Supplementary Note: Sequence variants of an antibody Fv against an ACT domain-containing protein from Xanthobacteraceae

Target, ACT domain-containing protein (possibly one domain of it): MAYRLRLEVHGVEAAIRALDLLHRLDVAMLELETARRDDGFLVHLSYEATGQDAARHIAVRIGQIVGVKTVELVPFPPRDDALPPAAAPTAALSARC
Starting antibody Fv, the first template: VH: QVQLVESGGGVVQPGRSLRLSCAASGFTVRRYSMHWVRQAPGKGLEWVALIWSGDDYKYYADSVKGRFTISRDNSKNTVYLQVNTLRAEDTALYYCARFDVFVFGRDIKRKHYWGQGTLVTVSS VL: QSVLTQPPSVSAAPGQMVTISCSGSSSNSDSLLVSWYQHLPGTAPKLLIYDNNKRASGIPDRFSGSKSGTSVTLGITGLQTGDEADYYCGTFDLDPSTFVFGGGTKLTVL

A model of the two together, with the target as the first chain:
């Protein structure tokens, strides 16, 4: 199953720590998108997990990282009864690591 | 001060439609997952629908899937529930709510806000 | 879809303690996160407990939550007549993204 996180981070170093955590946990990362904000960065990150319980556990772990303001766990991919995103995000920068 | 105010309820015949509105103040609806919950007379709380924060993903309870549509107008800071093909069992007090359930962080304290509800009565 | 089971009613005298259980039928995982709500007559529901055992802002210490295995429990000590209400547990599923309430428990303070 694929899951998506929306991270609000203070700086790039917190995003790097989140990616490092996924790597150490041997979590398959699928997509990474970033957008600059006035007060930091917004990061969309998708990954694979065996189920929603494992996916939630990863989100909780990332939420404890210094420099991560918030983590929101969102559906990915959309279900049959869900609408797709309104516009395609800018995919200019795939994973920076 | 966060406030949610529902409107648009009323008495309608089966098979008819209503549009429920939830005007929010004190926060931006785009930033939060927004929900509708209903309570039929003498029954417990039943979750109805949600619209996801930031993205336009929408989810529904099986009892209303295909008949109800949740939507959001960010310019009016308002969430809607279009209730179509109404049945007697849809009679309920409909609440709008903000649930902080999938946001995590070191300093997050979860807050849930509810409106006072708008009554929908489906009567033949 | 998950089903949350609560007892339909509990009662006790002022000053006593009660517990209200909430158990899931579809997922018995260690990561179950339950919220508790108080629904007083004529008002909107109020969040008491989130994430199984964390009190919401402004909720007194006599309300507590705990999880043991697959069972989640709301505890209320020092019962007051104002605690007479309906109490709901709720949880959020991600696949599909749905929220589910328990059937509710009516607390009577005798």
């Amino acid at each position: 199953m694929a899951y998506r996180l929306r991270l609000e981070v203070h700086g790039v170093e917190a995003a790097i720590r989140a990616l490092d955590l996924l790597h150490r946990l041997d979590v398959a990362m699928l997509e990474l998108e970033t957008a600059r904000r006035d007060d930091g960065f917004l990061v969309h990150l998708s990954y694979e997990a065996t189920g929603q319980d494992a996916a939630r556990h990863i989100a909780v772990r990332i939420g404890q990282i210094v420099g991560v303001k918030t983590v929101e766990l969102v559906p990915f991919p959309p279900r049959d009864d869900a609408l797709p995103p309104a516009a395609a995000p800018t995919a200019a920068l795939s994973a920076r690591c | 001060q966060v406030q949610l105010v529902e409107s648009g309820g009323g008495v309608v015949q089966p098979g008819r439609s209503l549009r429920l509105s939830c005007a929010a103040s004190g926060f931006t609806v785009r930033r939060y997952s927004m929900h509708w919950v209903r309570q039929a007379p003498g029954k417990g709380l039943e979750w109805v629908a949600l619209i996801w924060s930031g993205d336009d993903y929408k989810y529904y309870a099986d009892s209303v899937k295909g008949r109800f549509t949740i939507s959001r107008d960010n310019s009016k800071n308002t969430v809607y529930l279009q209730v179509n093909t109404l049945r007697a069992e849809d009679t309920a007090l409909y609440y709008c709510a903000r649930f902080d359930v999938f946001v995590f962080g070191r300093d997050i304290k979860r807050k849930h806000y509810w409106g006072q509800g708008t009554l929908v009565t489906v009567s033949s | 879809q998950s089903v949350l089971t609560q007892p339909p009613s509990v009662s006790a005298a002022p000053g006593q303690m009660v517990t209200i259980s909430c158990s899931g039928s579809s997922s018995n995982s260690d990561s179950l996160l339950v919220s508790w709500y108080q629904h007083l007559p004529g008002t909107a529901p109020k969040l008491l407990i989130y994430d199984n055992n964390k009190r919401a802002s402004g909720i007194p210490d006599r309300f507590s939550g705990s999880k043991s295995g697959t069972s989640v429990t709301l505890g209320i000590t020092g019962l007051q007549t104002g605690d007479e209400a309906d109490y709901y547990c709720g949880t959020f599923d991600l696949d599909p993204s749905t929220f589910v309430f328990g059937g509710g428990t009516k607390l009577t303070v005798l």

All structures and binding effects described here are computed; none has been measured. Antibody residues carry the prefix H: (heavy chain) or L: (light chain) and are numbered sequentially along each chain, not by an antibody scheme; residues without a prefix belong to the target.

The variant H:F104P is predicted to bind much more weakly than the template, which stays unchanged. H:F104 sits in CDR-H3, where its ring rests on target A59 and V60 and its backbone hydrogen-bonds with the backbone of V71. With proline, the model no longer places this contact reliably. Proline is smaller, not aromatic and restricts the backbone, which may be why it suits this spot poorly.

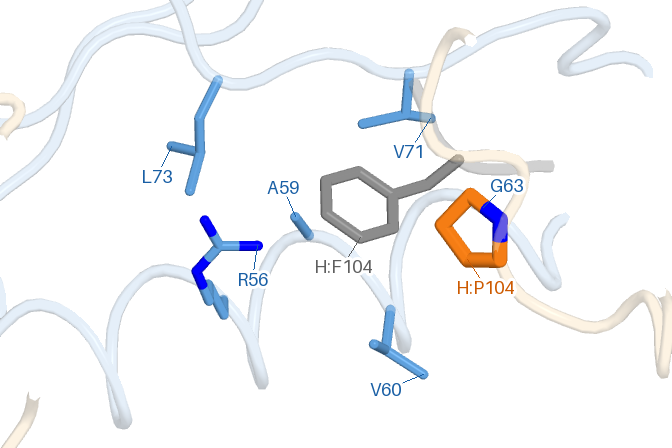
Close-up of H:F104P with target residues R56, A59, V60, G63, V71 and L73; the old side chain is gray, the new one orange and the target blue. Each close-up shows one of several predicted models, with close polar atoms joined by dashes; a bond that most other predictions lack is treated as absent in the text.

For H:F102M/L:S31D, predicted binding is stronger, and both mutations enter the template. In CDR-H3, H:F102 lies against target R56 and L73; H:M102 keeps L73 and the backbone pairing with it but loses R56. In CDR-L1, L:S31 hydrogen-bonds to D53 and, through its backbone, to R56; L:D31 only touches D53. Elsewhere, L:D93 gains a hydrogen bond to Q52, while H:R31 loses its salt bridge with E8. These contacts do not clearly explain the gain, and the two mutations are not separated.

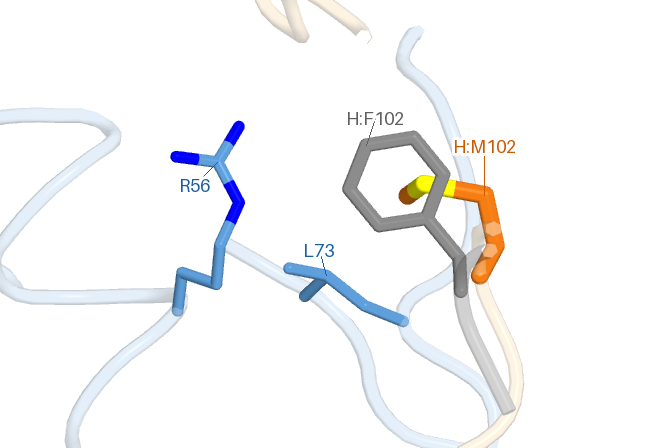
Close-up of H:F102M with target residues R56 and L73.

The double variant L:F92Y/L:L94V lowers the computed binding, so the template is kept. Both residues are in CDR-L3. L:F92 makes a backbone hydrogen bond to target R56; L:L94 lies against Y3, Q52 and L73 and bonds to Q52 through its backbone. Neither replacement is placed with confidence. Valine is shorter than leucine and may fill this nonpolar contact less well, but the share of each mutation is unknown.

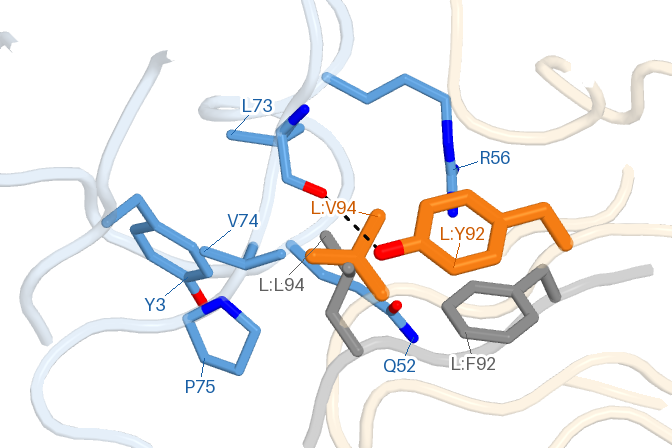
Close-up of L:F92Y and L:L94V with target residues Y3, Q52, R56, L73, V74 and P75.

L:S27K is predicted to be harmless, with binding about equal to the template's, and it is not carried forward. L:S27, in CDR-L1, only grazes target D53. Lysine could in principle attract this acid, yet the model shows no lasting contact. The position appears to lie at the rim of the interface, where a change matters little.

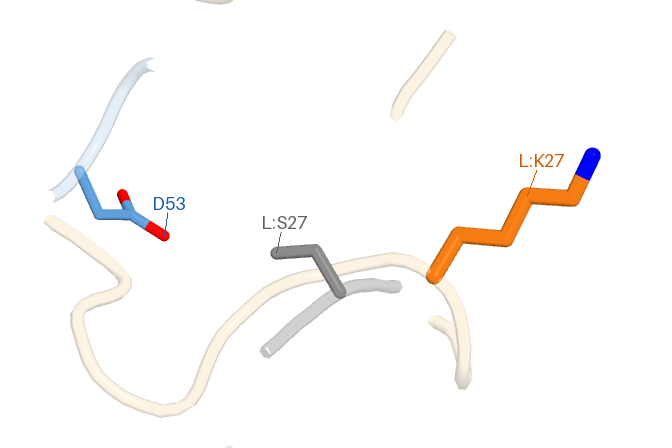
Close-up of L:S27K with target residue D53.

With H:M102F/H:F104Y, predicted affinity increases by a large margin, and both mutations join the template, returning position 102 to phenylalanine. The local contacts are the same before and after: residue 102 on target L73, and residue 104 on R56, A59 and V60, each with its backbone pairing. The antibody shifts as a whole, however. H:W52 gains V74, H:S53 gains a hydrogen bond to R6, and L:D31 moves from D53 to G51; H:V103 loses T70 and L:F92 its bond to R56. Moving one acid away from another may help, but the contacts do not show which mutation matters more.

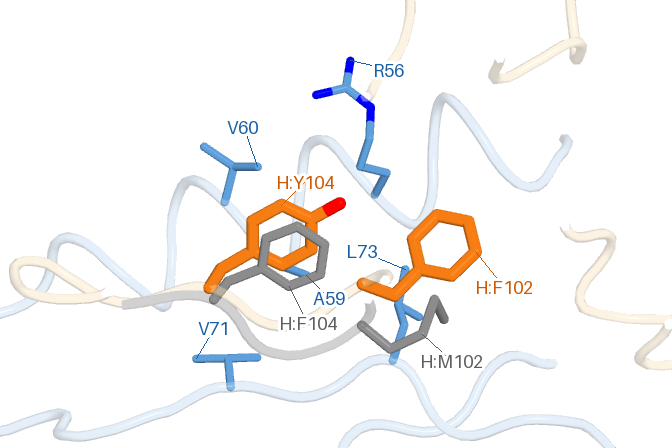
Close-up of H:M102F and H:F104Y with target residues R56, A59, V60, V71 and L73.

The variant L:D31H/L:P96T is predicted to be harmful, and the template stands. L:D31 lies against target G51; L:H31 instead makes a backbone hydrogen bond to R56. Position 96, in CDR-L3, has no steady contact with either residue. L:D95 gains hydrogen bonds to Y3 and Q52, but L:D51 loses its salt bridge with R56. Losing that pairing of opposite charges is a plausible cause.

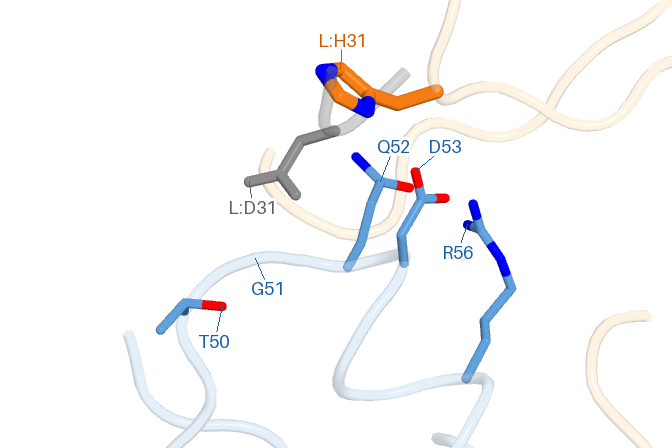
Close-up of L:D31H with target residues T50, G51, Q52, D53 and R56.

In H:R106S/L:D95V, computed binding is essentially unchanged, and the template is retained. H:R106, in CDR-H3, pairs through its backbone with target G63, while its side chain lies on Q64 and hydrogen-bonds to that residue's backbone. H:S106 merely approaches G63. L:D95 rests on F76, and L:V95 has no steady contact. Small, polar serine seems to be tolerated at 106 even though the contacts with Q64 go, unless the valine compensates.

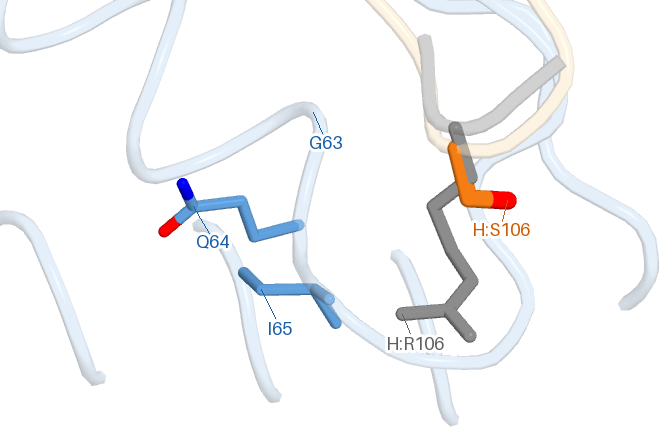
Close-up of H:R106S with target residues G63, Q64 and I65.

H:R106L/L:S97A is predicted to bind far more weakly, so the template does not change. H:L106 keeps the backbone pairing with target G63 and still lies on Q64, but cannot make arginine's side-chain hydrogen bond. In CDR-L3, L:S97 hydrogen-bonds to the backbone of F76; alanine has no hydroxyl and only nears P75. Several light-chain contacts with G51, D53 and R56 also disappear. Since serine at 106 gives up the same hydrogen bond at no predicted cost, that loss alone is unlikely to be the whole reason.

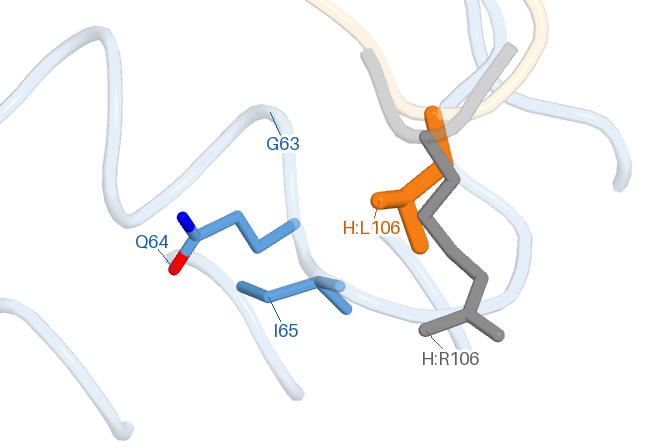
Close-up of H:R106L with target residues G63, Q64 and I65.

The pair H:R106M/L:D51W brings a large drop in computed binding and is not adopted. The template has H:R106 at target G63 and Q64, and L:D51, in CDR-L2, in a salt bridge with R56. The model places neither new side chain reliably. Tryptophan is bulky and uncharged, so it cannot replace the salt bridge; this may contribute, though the effect of methionine is not separated.

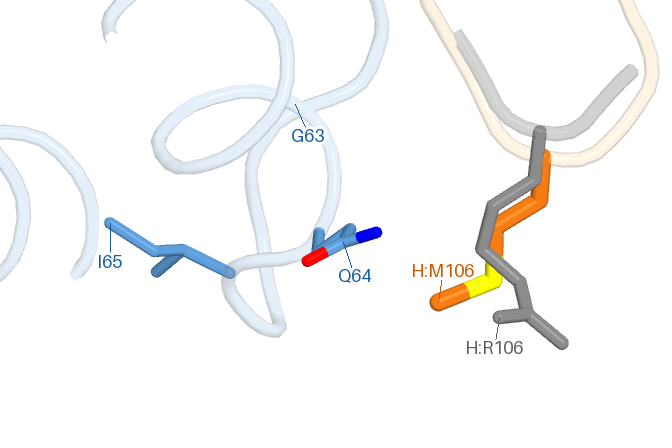
Close-up of H:R106M with target residues G63, Q64 and I65.

Predicted binding is weaker for H:Y59V/L:L33S, and the template remains. H:Y59, in CDR-H2, lies on target P75, F76 and P78, and its side chain hydrogen-bonds to the backbone of F76; H:V59 keeps none of this. L:L33, in CDR-L1, covers Q52, D53 and R56, whereas L:S33 only comes near R56. The pose shifts, and L:D51 loses R56. Both replacements are smaller, which probably leaves target surface uncovered.

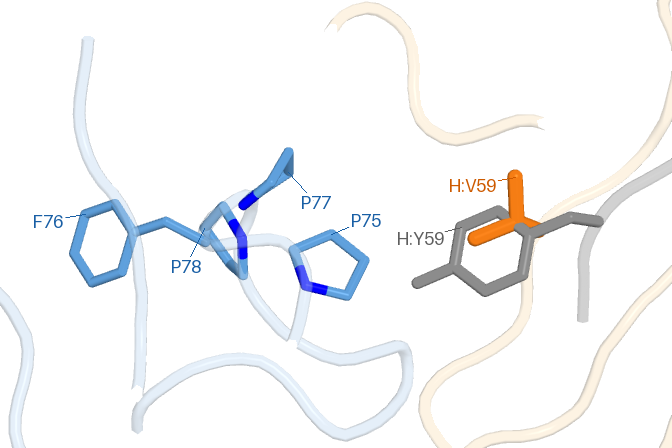
Close-up of H:Y59V with target residues P75, F76, P77 and P78.

H:R106W/L:D31K is predicted to be strongly harmful, and neither mutation is kept. H:W106 holds the backbone pairing with target G63 but leaves Q64. L:K31 moves from G51 to D53 and makes a backbone hydrogen bond to R56. In the shifted pose H:D55 gains a salt bridge with R4, while H:S53 loses R6 and H:Y104 loses R56. A lysine so close to the like-charged R56 may be unfavorable, but the tryptophan could equally be responsible.

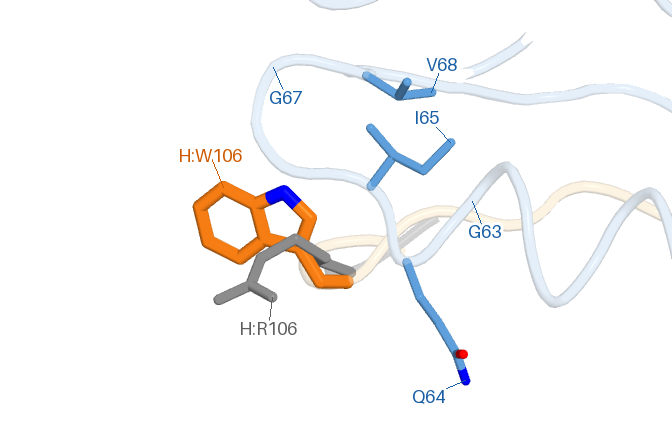
Close-up of H:R106W with target residues G63, Q64, I65, G67 and V68.

For H:Y59E/H:F102E, predicted affinity decreases sharply, and the template is unchanged. H:Y59 covers target P75, F76 and P78, and H:F102 lies on L73. With glutamate at both positions, the model finds no dependable placement. Putting charged side chains where aromatic rings met nonpolar surface is a likely reason, although the two changes cannot be ranked.

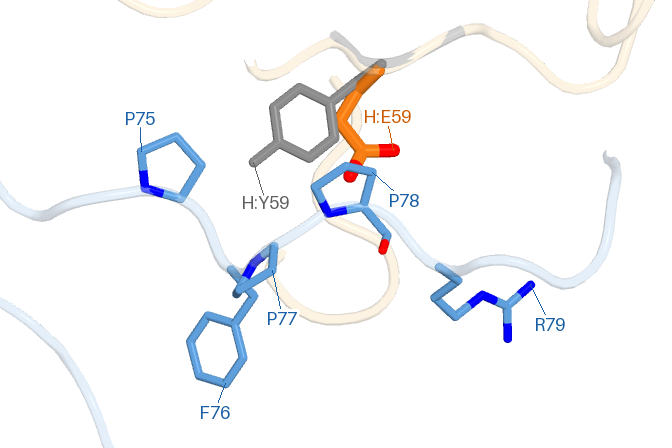
Close-up of H:Y59E, laid onto the earlier design's pose, with target residues P75, F76, P77, P78 and R79.

Computed binding goes down steeply in H:V103W/L:D95W, and the template is kept. H:V103, in CDR-H3, touches target E72; H:W103 touches T70 and E72 and adds a hydrogen bond to E72. L:D95 leaves F76, and L:W95 lies on P89 instead. Meanwhile H:Y59 loses P78 and L:D51 its salt bridge with R56. More local contact therefore does not mean better predicted binding; two bulky tryptophans may disturb the surrounding fit.

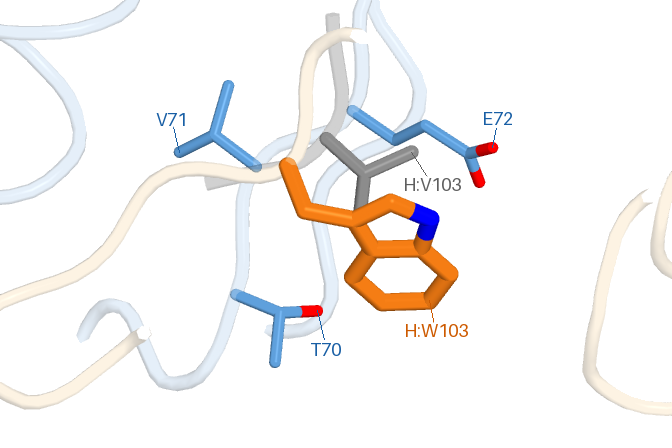
Close-up of H:V103W with target residues T70, V71 and E72.

The single mutation H:G54E is predicted to be helpful, and it enters the template. H:G54, in CDR-H2, has no steady contact. H:E54 reaches target R6 and L42 and forms a salt bridge with R37, though it also sits near the like-charged E8. H:Y59 loses its hydrogen bond to F76 and its contact with P78, and L:L94 loses Y3. The new attraction between opposite charges probably outweighs these losses.

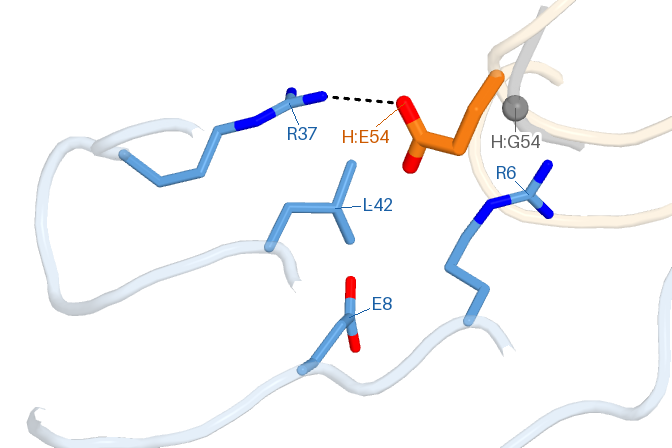
Close-up of H:G54E with target residues R6, E8, R37 and L42.

H:R106L/L:D51Q, built on the template that now carries H:E54, is predicted to bind far more weakly and is not adopted. H:R106 pairs with target G63 and lies on Q64; H:L106 only skirts both. L:D51 holds R56 in a salt bridge, and L:Q51 has no steady contact. In the shifted pose L:L94 gains Y3 and Q52, but H:E54 loses R6. Glutamine is uncharged and cannot restore the salt bridge, a probable part of the loss.

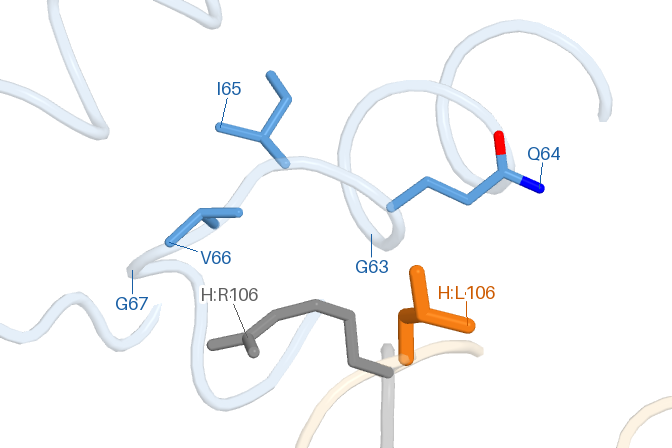
Close-up of H:R106L with target residues G63, Q64, I65, V66 and G67.

With H:D55N alone, predicted binding is weaker, and the template keeps its aspartate. H:D55, in CDR-H2, forms salt bridges with target R4 and R6; H:N55 has no steady contact. L:L94 gains Y3, while L:D31 loses G51. Asparagine is nearly the same size but neutral, so the missing charge is the likely cause.

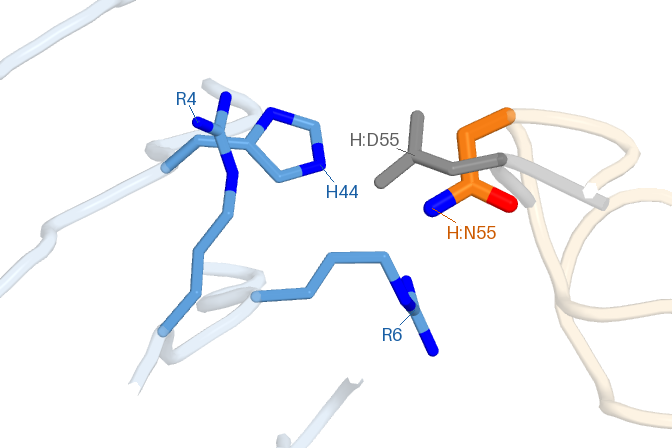
Close-up of H:D55N with target residues R4, R6 and H44.

The overall best design is thus the template with H:G54E, H:F104Y and L:S31D relative to the starting antibody. Its predicted binding is much stronger than that of the start, and its interface is modelled with confidence.

Best design: VH: QVQLVESGGGVVQPGRSLRLSCAASGFTVRRYSMHWVRQAPGKGLEWVALIWSEDDYKYYADSVKGRFTISRDNSKNTVYLQVNTLRAEDTALYYCARFDVFVYGRDIKRKHYWGQGTLVTVSS VL: QSVLTQPPSVSAAPGQMVTISCSGSSSNSDDLLVSWYQHLPGTAPKLLIYDNNKRASGIPDRFSGSKSGTSVTLGITGLQTGDEADYYCGTFDLDPSTFVFGGGTKLTVL

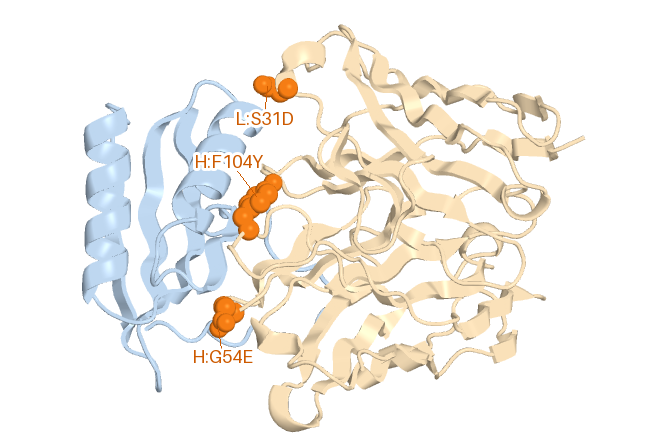
The whole final complex, with the target pale blue, the antibody pale orange and the side chains that differ from the start as orange spheres.

Taken together, the predictions favor an antibody that answers this target's arginines with acids and its nonpolar patches with large, mostly aromatic side chains. The clearest evidence is in CDR-H2, where single mutations isolate the effect: aspartate at H:55 faces R4 and R6, and glutamate at H:54 faces R37. An acid at L:51, paired with R56, also looks worth keeping, though both of its replacements were made together with changes at H:106.

In CDR-H3, position 104 wants an aromatic residue against R56, A59 and V60; proline there is predicted to be very harmful, and tyrosine appears in the best design. Position 102 wants a nonpolar residue against L73. Phenylalanine and methionine both occur in improved designs, whereas glutamate appears only in a much weaker pair. Tyrosine at H:59, over P75, and leucine at L:33 and L:94 seem to supply useful nonpolar cover, again judged only from paired changes.

Position H:106 calls for caution. Arginine is never bettered there and serine appears tolerated, while leucine, methionine and tryptophan occur only in much weaker pairs. At L:31 aspartate is the predicted preference, with histidine and lysine both found in weaker pairs. The predictions advise against neutralizing the acids that face arginines, placing acids on the nonpolar patches, and adding bulk merely to gain contacts.